# Mutations in a minibinder against prefoldin subunit 1

The starting design is a 90-residue helical minibinder that lies across the two terminal helices of its target, prefoldin subunit 1 from Bilateria.

Target sequence: MAAPVDLELKKAFAELQAKVIDTQQKVKLADLQIEQLNRMKKHAHLTDSEISSLPEETRMYEGVGRMFILQPKKVIHNQLVEKQKGADEKIKELEQRKTYLERSVKDAEDNIREMLMARRSQ

Starting design: GESEEEIEELLAIAILLLKKYAEKAASAPEDEAAEALEELIEQILGFMYLLALLSGDPEAAKKQQEKLLDIFFDIFDEVFGDEDEDEDDD

Predicted starting complex, target first:
Amino acid sequence: MAAPVDLELKKAFAELQAKVIDTQQKVKLADLQIEQLNRMKKHAHLTDSEISSLPEETRMYEGVGRMFILQPKKVIHNQLVEKQKGADEKIKELEQRKTYLERSVKDAEDNIREMLMARRSQ
Amino acid sequence: GESEEEIEELLAIAILLLKKYAEKAASAPEDEAAEALEELIEQILGFMYLLALLSGDPEAAKKQQEKLLDIFFDIFDEVFGDEDEDEDDD
């Protein structure tokens, strides 16, 4: 016969609650970062596309801190390609972090399911 | 505010849905019980996420989720509890 107050079940749900709040905060932040990175990628891709239509000898200014540095078209293209690749790598990392957080919540759910199953059988 | 009204509507829906899923889990055959309980817990979790979204901050979210859990524990005691009869004495 279980006690009138099932403290173990309440504790398990409190742990699930804490994980849900923590996960939602972190996943929301990750989603905002992914959206920002996708916007960066789109801008870099569009800029690279516009630059590719210019004459090969065209020289362009690049902002470096408070300065502008004249650069060949090919150097700017390579920088934009690397920027897109860097964004892709960060997005993949953020999605993997989201998956890990969601698995942690699933583990807490599984614990509660086991507890409820045991109590149902009583 | 609109957020508060949405939360009240959500909690009202939770009462109905959690009772439906709890009754299903309580009456399920032994070979279906684990799946039915998983479905119940997924509903609780879904409401927890929705309440966190609608509440806007962790403290408010915690408060609303505690209301959800109180609702669930009342339903759990009603559906899975001992056959204690609180008699209808009006």
């Amino acid at each position: 016969m279980a006690a009138p107050v099932d403290l173990e079940l309440k504790k398990a749900f409190a742990e699930l609650q804490a994980k849900v709040i923590d996960t939602q905060q972190k996943v929301k932040l990750a989603d905002l970062q992914i959206e920002q990175l996708n916007r960066m990628k789109k801008h870099a891709h569009l800029t690279d596309s516009e630059i590719s239509s210019l004459p090969e000898e065209t020289r362009m200014y690049e902002g470096v801190g408070r300065m502008f540095i004249l650069q060949p078209k090919k150097v700017i293209h390579n920088q934009l390609v690397e920027k897109q690749k860097g964004a892709d790598e960060k997005i993949k990392e953020l999605e993997q972090r989201k998956t890990y957080l969601e698995r942690s919540v699933k583990d807490a759910e599984d614990n509660i399911r086991e507890m409820l199953m045991a109590r149902r059988s009583q | 505010g609109e957020s508060e009204e949405e939360i009240e509507e959500l909690l009202a829906i939770a009462i109905l849905l959690l009772k439906k899923y709890a009754e299903k889990a309580a009456s399920a055959p032994e070979d279906e019980a684990a799946e039915a309980l998983e479905e119940l817990i997924e509903q609780i979790l879904g409401f927890m996420y929705l309440l966190a979204l609608l509440s806007g901050d962790p403290e408010a979210a915690k408060k609303q989720q505690e209301k959800l859990l109180d609702i669930f524990f009342d339903i759990f005691d009603e559906v899975f509890g001992d056959e204690d009869e609180d008699e209808d004495d009006d």

Binder helices 2 and 3 make most of the contacts, laying hydrophobic side chains against target Leu9, Phe13, Leu16, Ile112 and Leu116. Binder Glu30 and the nearby backbone engage target Arg120. All structures and outcomes here are computed predictions, and none comes from an assay.

## Step 1: A33Y+Y49N

Were the binder to take on A33Y+Y49N, its predicted binding would be about unchanged. Tyr33 keeps alanine's contacts with target Met117 and Arg120 and adds a hydrogen bond to the latter. On the same helix, Asn49 gives up tyrosine's packing against target Val20 and Gln24. The pose shifts and binder Glu30 loses its salt bridge, so gains and losses may cancel. The starting design stays.

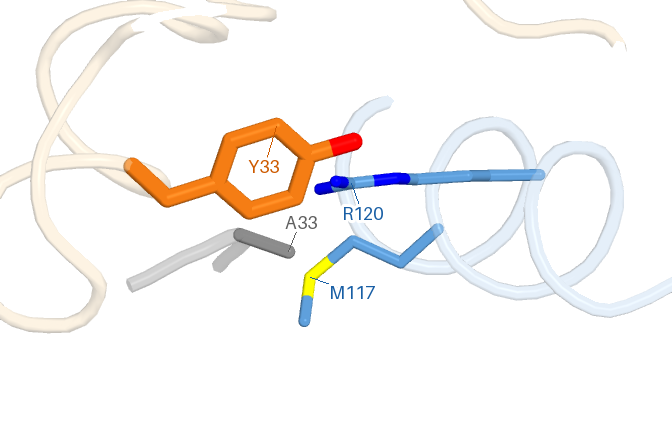
A33Y beside target Met117 and Arg120, with the old side chain gray, the new one orange and target residues blue. In every panel, a dashed line is a polar contact in that particular model; the text goes by what most predictions agree on, which may be fewer bonds.

## Step 2: A28I+I41L

By the model's reckoning, A28I+I41L binds far more weakly than the starting design and is dropped. Loop residue Ala28 had hydrogen-bonded through its backbone to target Arg120, while Ile41 in helix 2 packed against target Glu109, Ile112, Arg113 and Leu116. No reliable pose emerges, leaving open whether the bulkier loop residue or leucine's different branching is responsible.

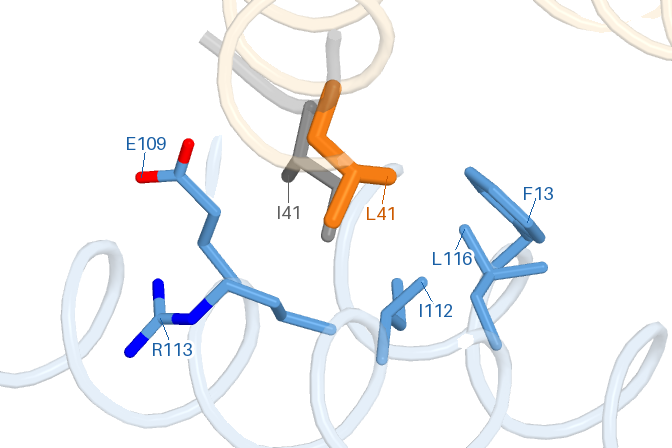
I41L with target Phe13, Glu109, Ile112, Arg113 and Leu116.

## Step 3: S27E+A52N

S27E+A52N is predicted to bind about as tightly as the starting design, which is retained. Both positions are peripheral: Glu27 loses serine's faint contact with target Arg120, and residue 52 goes from grazing target Gln24 to grazing Gln17. The pose shifts, again breaking binder Glu30's salt bridge without evident net cost.

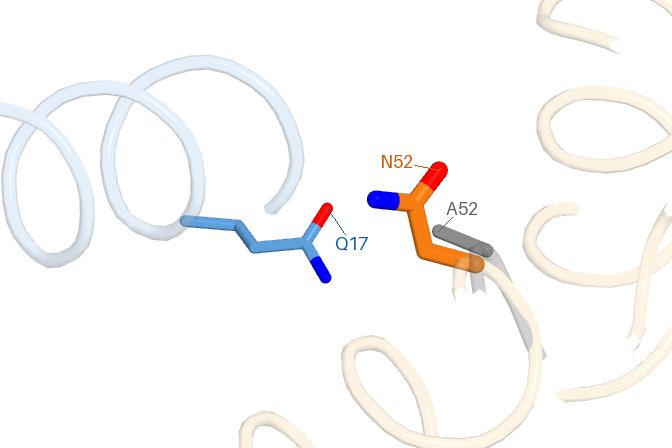
A52N near target Gln17, with the old binder laid onto the new pose.

## Step 4: Q65I+L69I

Q65I+L69I is likely an improvement and becomes the best design so far. In helix 3, Ile65 retains glutamine's packing on target Gln17 and Ile21, while Ile69 keeps target Phe13 and also reaches Gln17. Binder Ala61 now meets target Ile21 too. A more hydrophobic surface plausibly suits this stretch, although neither mutation can be credited separately.

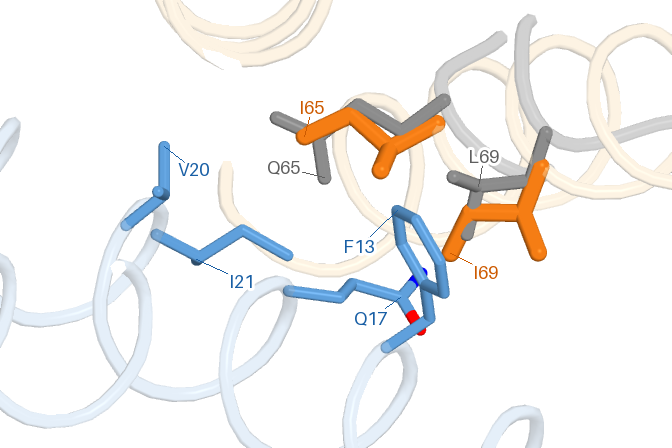
Q65I+L69I against target Phe13, Gln17, Val20 and Ile21.

## Step 5: E30H+F76E

With E30H+F76E, the modelled grip on the target loosens sharply, and the variant is discarded. No dependable pose is found. Histidine is a poor substitute in Glu30's salt bridge to target Arg120, and glutamate puts a charge where Phe76 of helix 3 covered target Leu9 and Leu116. The lost hydrophobic cover is a plausible cause.

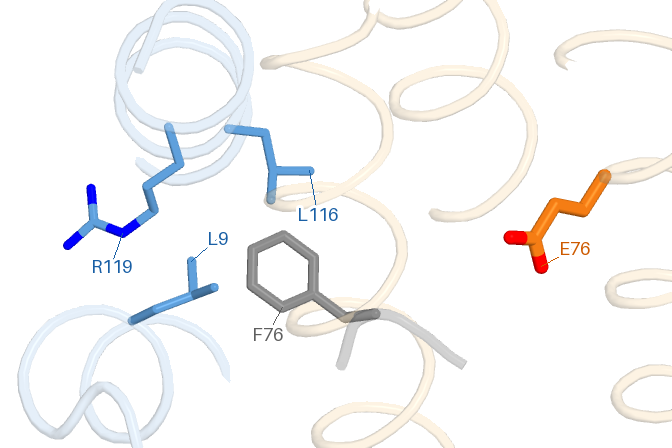
F76E laid onto the earlier design's pose, near target Leu9, Leu116 and Arg119.

## Step 6: E38N+F72Y

E38N+F72Y is predicted to bind less avidly than the best design so far and is not kept. In helix 2, Glu38's salt bridge to target Arg113 becomes a neutral hydrogen bond. In helix 3, Tyr72 holds target Phe13 but loses Leu116. Either the missing charge or a hydroxyl among hydrophobic neighbors could be the cost.

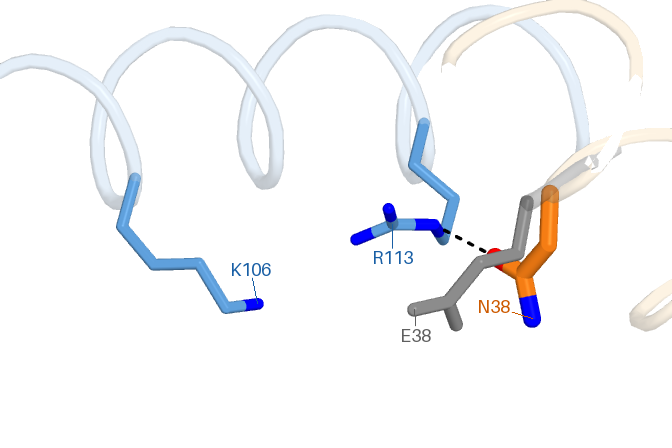
E38N with target Lys106 and Arg113.

## Step 7: E30D+F73Y

Adopting E30D+F73Y would weaken predicted binding, so it is set aside. Asp30 preserves the salt bridge to target Arg120. Tyr73, in helix 3, still packs on target Leu9 and Lys10 and hydrogen-bonds to the Lys10 backbone, but loses Phe13. That aromatic contact may be worth more than the new bond.

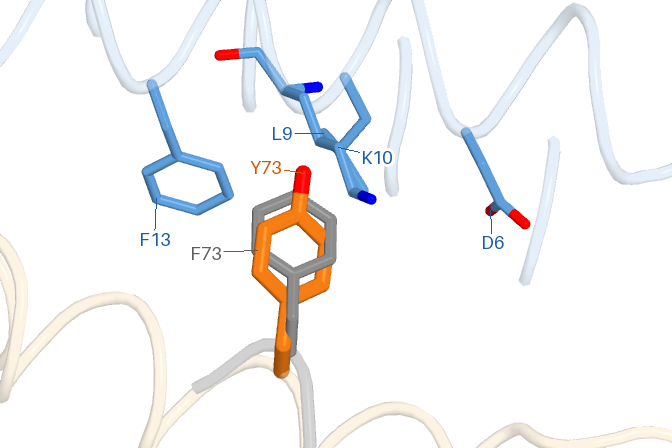
F73Y beside target Asp6, Leu9, Lys10 and Phe13.

## Step 8: L45F+Y49K

The model rates L45F+Y49K a stronger binder than the best design so far, and it is carried forward on top of Q65I+L69I. The pose shifts. Where Leu45 touched target Val105, the larger Phe45 packs on Leu16, Glu109 and Ile112, spanning both target helices. Lys49 trades tyrosine's packing on target Val20 and Gln24 for a salt bridge with Glu109. Fuller packing and complementary charge may both contribute.

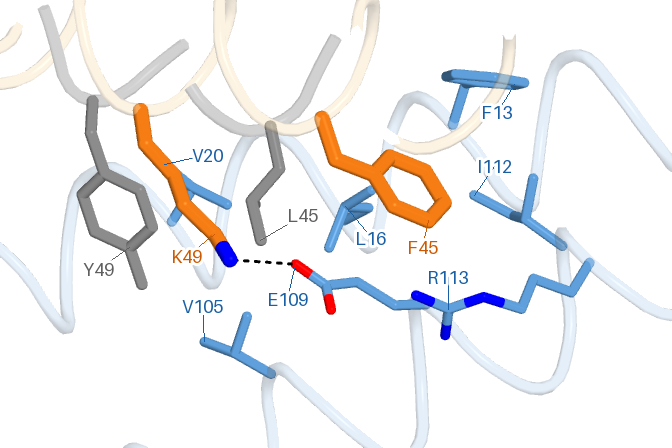
L45F+Y49K among target residues including Leu16, Val20, Val105, Glu109 and Ile112.

## Step 9: I44M+E66S

I44M+E66S is computed to bind about as tightly as the best design so far and is not adopted. Met44 in helix 2 packs on target Phe13, and Ser66 in helix 3 hydrogen-bonds to target Gln17, where their predecessors only brushed these partners. The contacts do not explain the lack of gain.

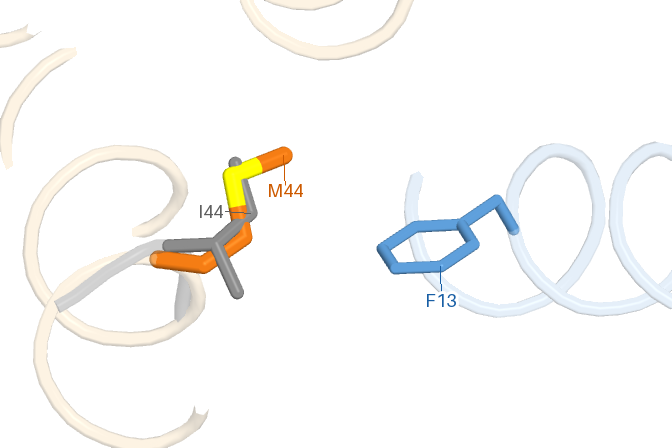
I44M next to target Phe13.

## Step 10: K49R+F73D

K49R+F73D is likely a major setback and is dropped. Arg49 maintains the salt bridge to target Glu109. Asp73, however, only grazes target Lys10, whereas phenylalanine packed on Val5, Leu9, Lys10 and Phe13. Binder Phe76 and Asp77 also lose contacts with the target's N-terminal loop, suggesting that a small, charged residue at 73 unsettles this whole patch.

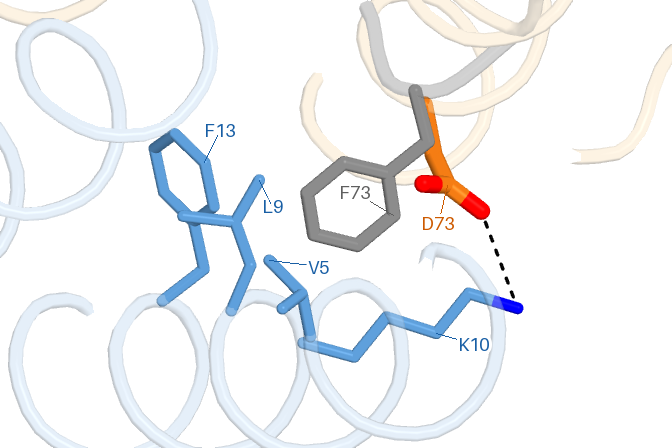
F73D with target Val5, Leu9, Lys10 and Phe13.

## Step 11: E42D+E83F

The predicted grip of E42D+E83F neither tightens nor loosens, and the best design so far stands. Asp42 in helix 2 gains a salt bridge to target Arg113, perhaps a redundant one, since binder Glu38 already pairs with that arginine. Loop position 83 has no lasting target contact with either side chain.

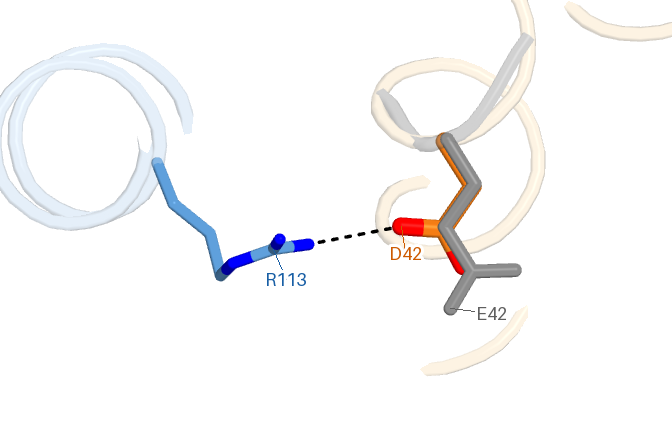
E42D beside target Arg113.

## Step 12: L37V+D77H

L37V+D77H is expected to bind less avidly than the best design so far and is discarded. Val37 in helix 2 keeps target Met117 and Arg120 and adds Leu116. His77 in helix 3 forfeits aspartate's packing and hydrogen bond to target Val5, and binder Phe73 and Phe76 lose Val5 as well. Release of the target's N-terminal loop may explain the decline.

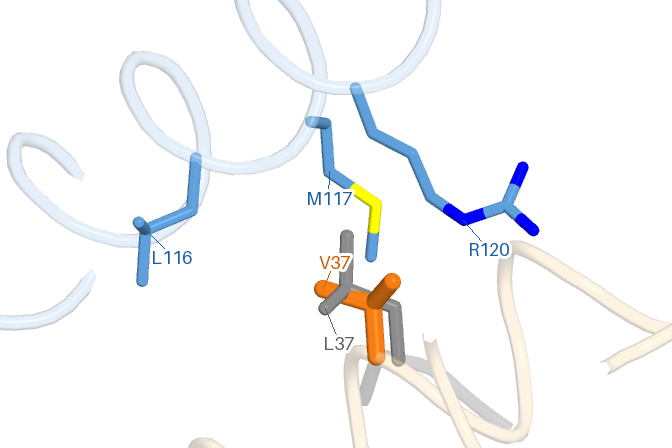
L37V against target Leu116, Met117 and Arg120.

## Step 13: D77E+F80L

Introducing D77E+F80L would leave modelled binding about the same, and neither mutation is kept. Glu77 packs on target Val5 without the hydrogen bond to its backbone, while Leu80 retains target Arg120 and adds Pro4. Packing against this loop may therefore matter more than that particular bond.

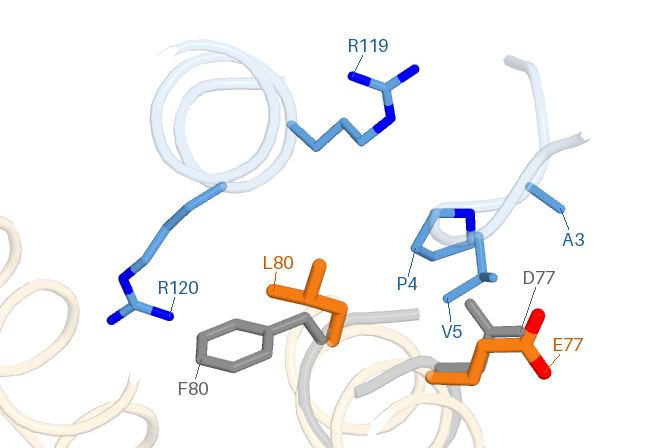
D77E+F80L near target Ala3, Pro4, Val5, Arg119 and Arg120.

## Step 14: L37F+E83F

In the model, L37F+E83F is as good a binder as the best design so far, which stays in place. Phe37 adds target Leu116 to leucine's contacts with Met117 and Arg120, and Phe83 again finds no stable partner. Position 37 apparently has room for a ring, with no clear reward.

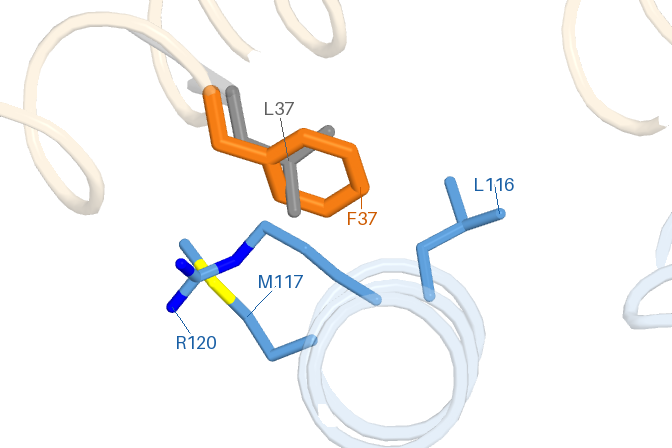
L37F against target Leu116, Met117 and Arg120.

## Step 15: F45Q+F73E

F45Q+F73E is predicted to bind far less tightly than the best design so far and is rejected. No trustworthy pose results. Polar side chains replace both the ring on target Leu16 and Ile112 and the ring on target Val5, Leu9 and Phe13, probably removing hydrophobic anchoring, though their separate shares are unknown.

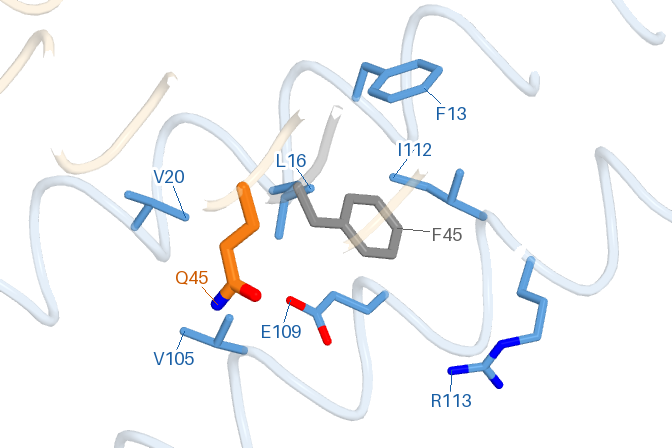
F45Q among target residues including Leu16, Glu109 and Ile112.

## Step 16: A34E+L53E

A34E+L53E is likely a wash and is not carried forward. Glu34 packs on target Met117, which alanine only skimmed, and residue 53 remains at the edge of target Gln24. Both ends of helix 2 seem exposed enough to accept a charge.

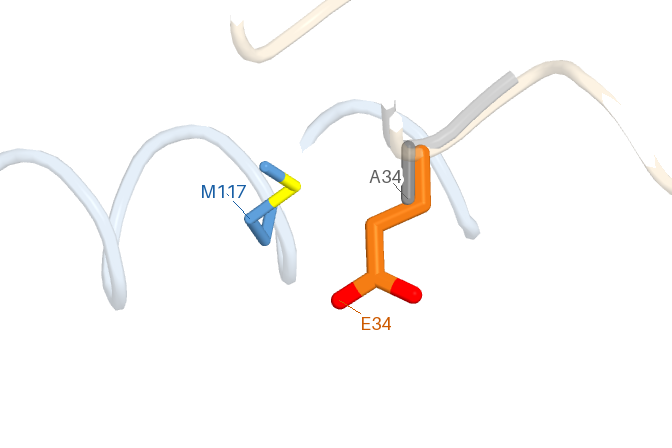
A34E beside target Met117.

## Step 17: L53Q+G81E

With L53Q+G81E, the computed grip holds roughly steady, so the best design so far is retained. Like the residues they replace, Gln53 hardly reaches target Gln24 and loop residue Glu81 hardly reaches target Pro4, which probably explains their small effect.

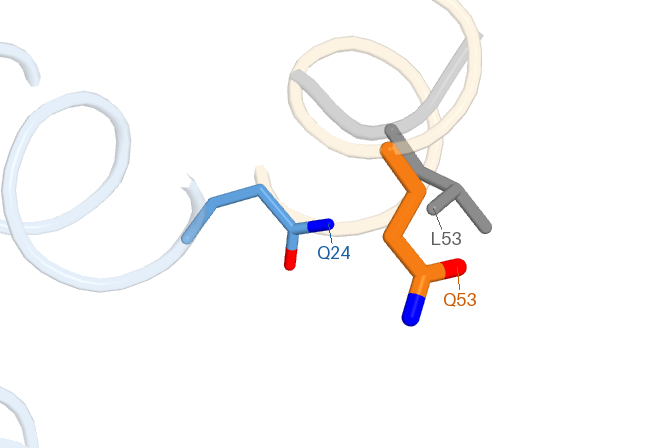
L53Q near target Gln24.

## Step 18: E66H+F80Y

E66H+F80Y is expected to bind about as well as the best design so far and is not adopted. His66 stays marginal to target Gln17, and Tyr80 packs on target Arg120 as phenylalanine did. This end of helix 3 appears to tolerate a hydroxyl.

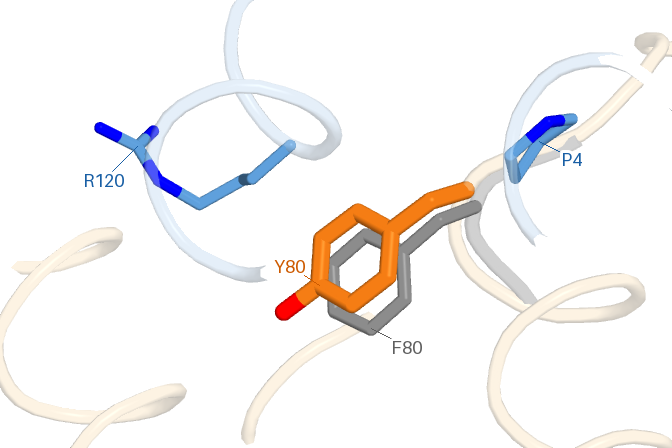
F80Y with target Pro4 and Arg120.

## The final design and what the target favors

The best design overall is Q65I+L69I+L45F+Y49K, predicted to bind far better than the start, with a confidently modelled interface.

Final design: GESEEEIEELLAIAILLLKKYAEKAASAPEDEAAEALEELIEQIFGFMKLLALLSGDPEAAKKQIEKLIDIFFDIFDEVFGDEDEDEDDD

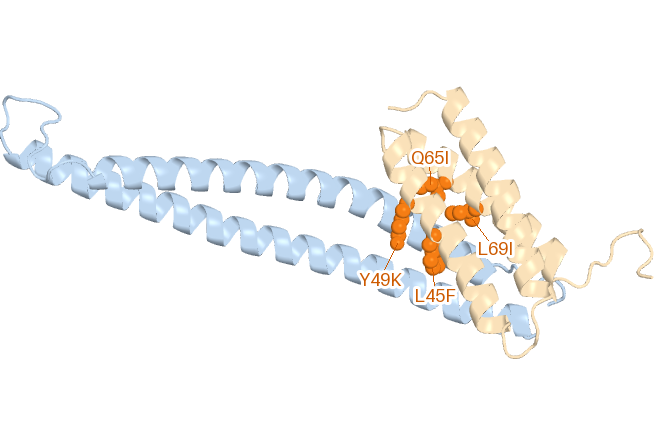
The final complex, with the target pale blue, the binder pale orange and side chains that differ from the start as orange spheres.

The predictions favor a continuous hydrophobic face across binder helices 2 and 3, although paired mutations make individual assignments tentative. Phe45 bridges target Leu16 and Ile112, Ile41 meets target Leu116, and Ile65 and Ile69 cover the stretch from target Phe13 to Ile21. Phenylalanines at binder positions 72, 73 and 76 together engage target Val5, Leu9, Phe13 and Leu116.

Around this core, the predictions favor a positive residue at binder position 49 for target Glu109, a negative one at 38 for target Arg113, and an acidic residue at 77 that packs on target Val5. Peripheral positions such as 34, 53, 66, 81 and 83 accept change with little computed gain.

The mutations to avoid are those seen in variants with weaker predicted binding: polar or charged residues at binder positions 45, 73 and 76, tyrosine at 72 or 73, asparagine at 38, histidine at 77, and the pair A28I+I41L.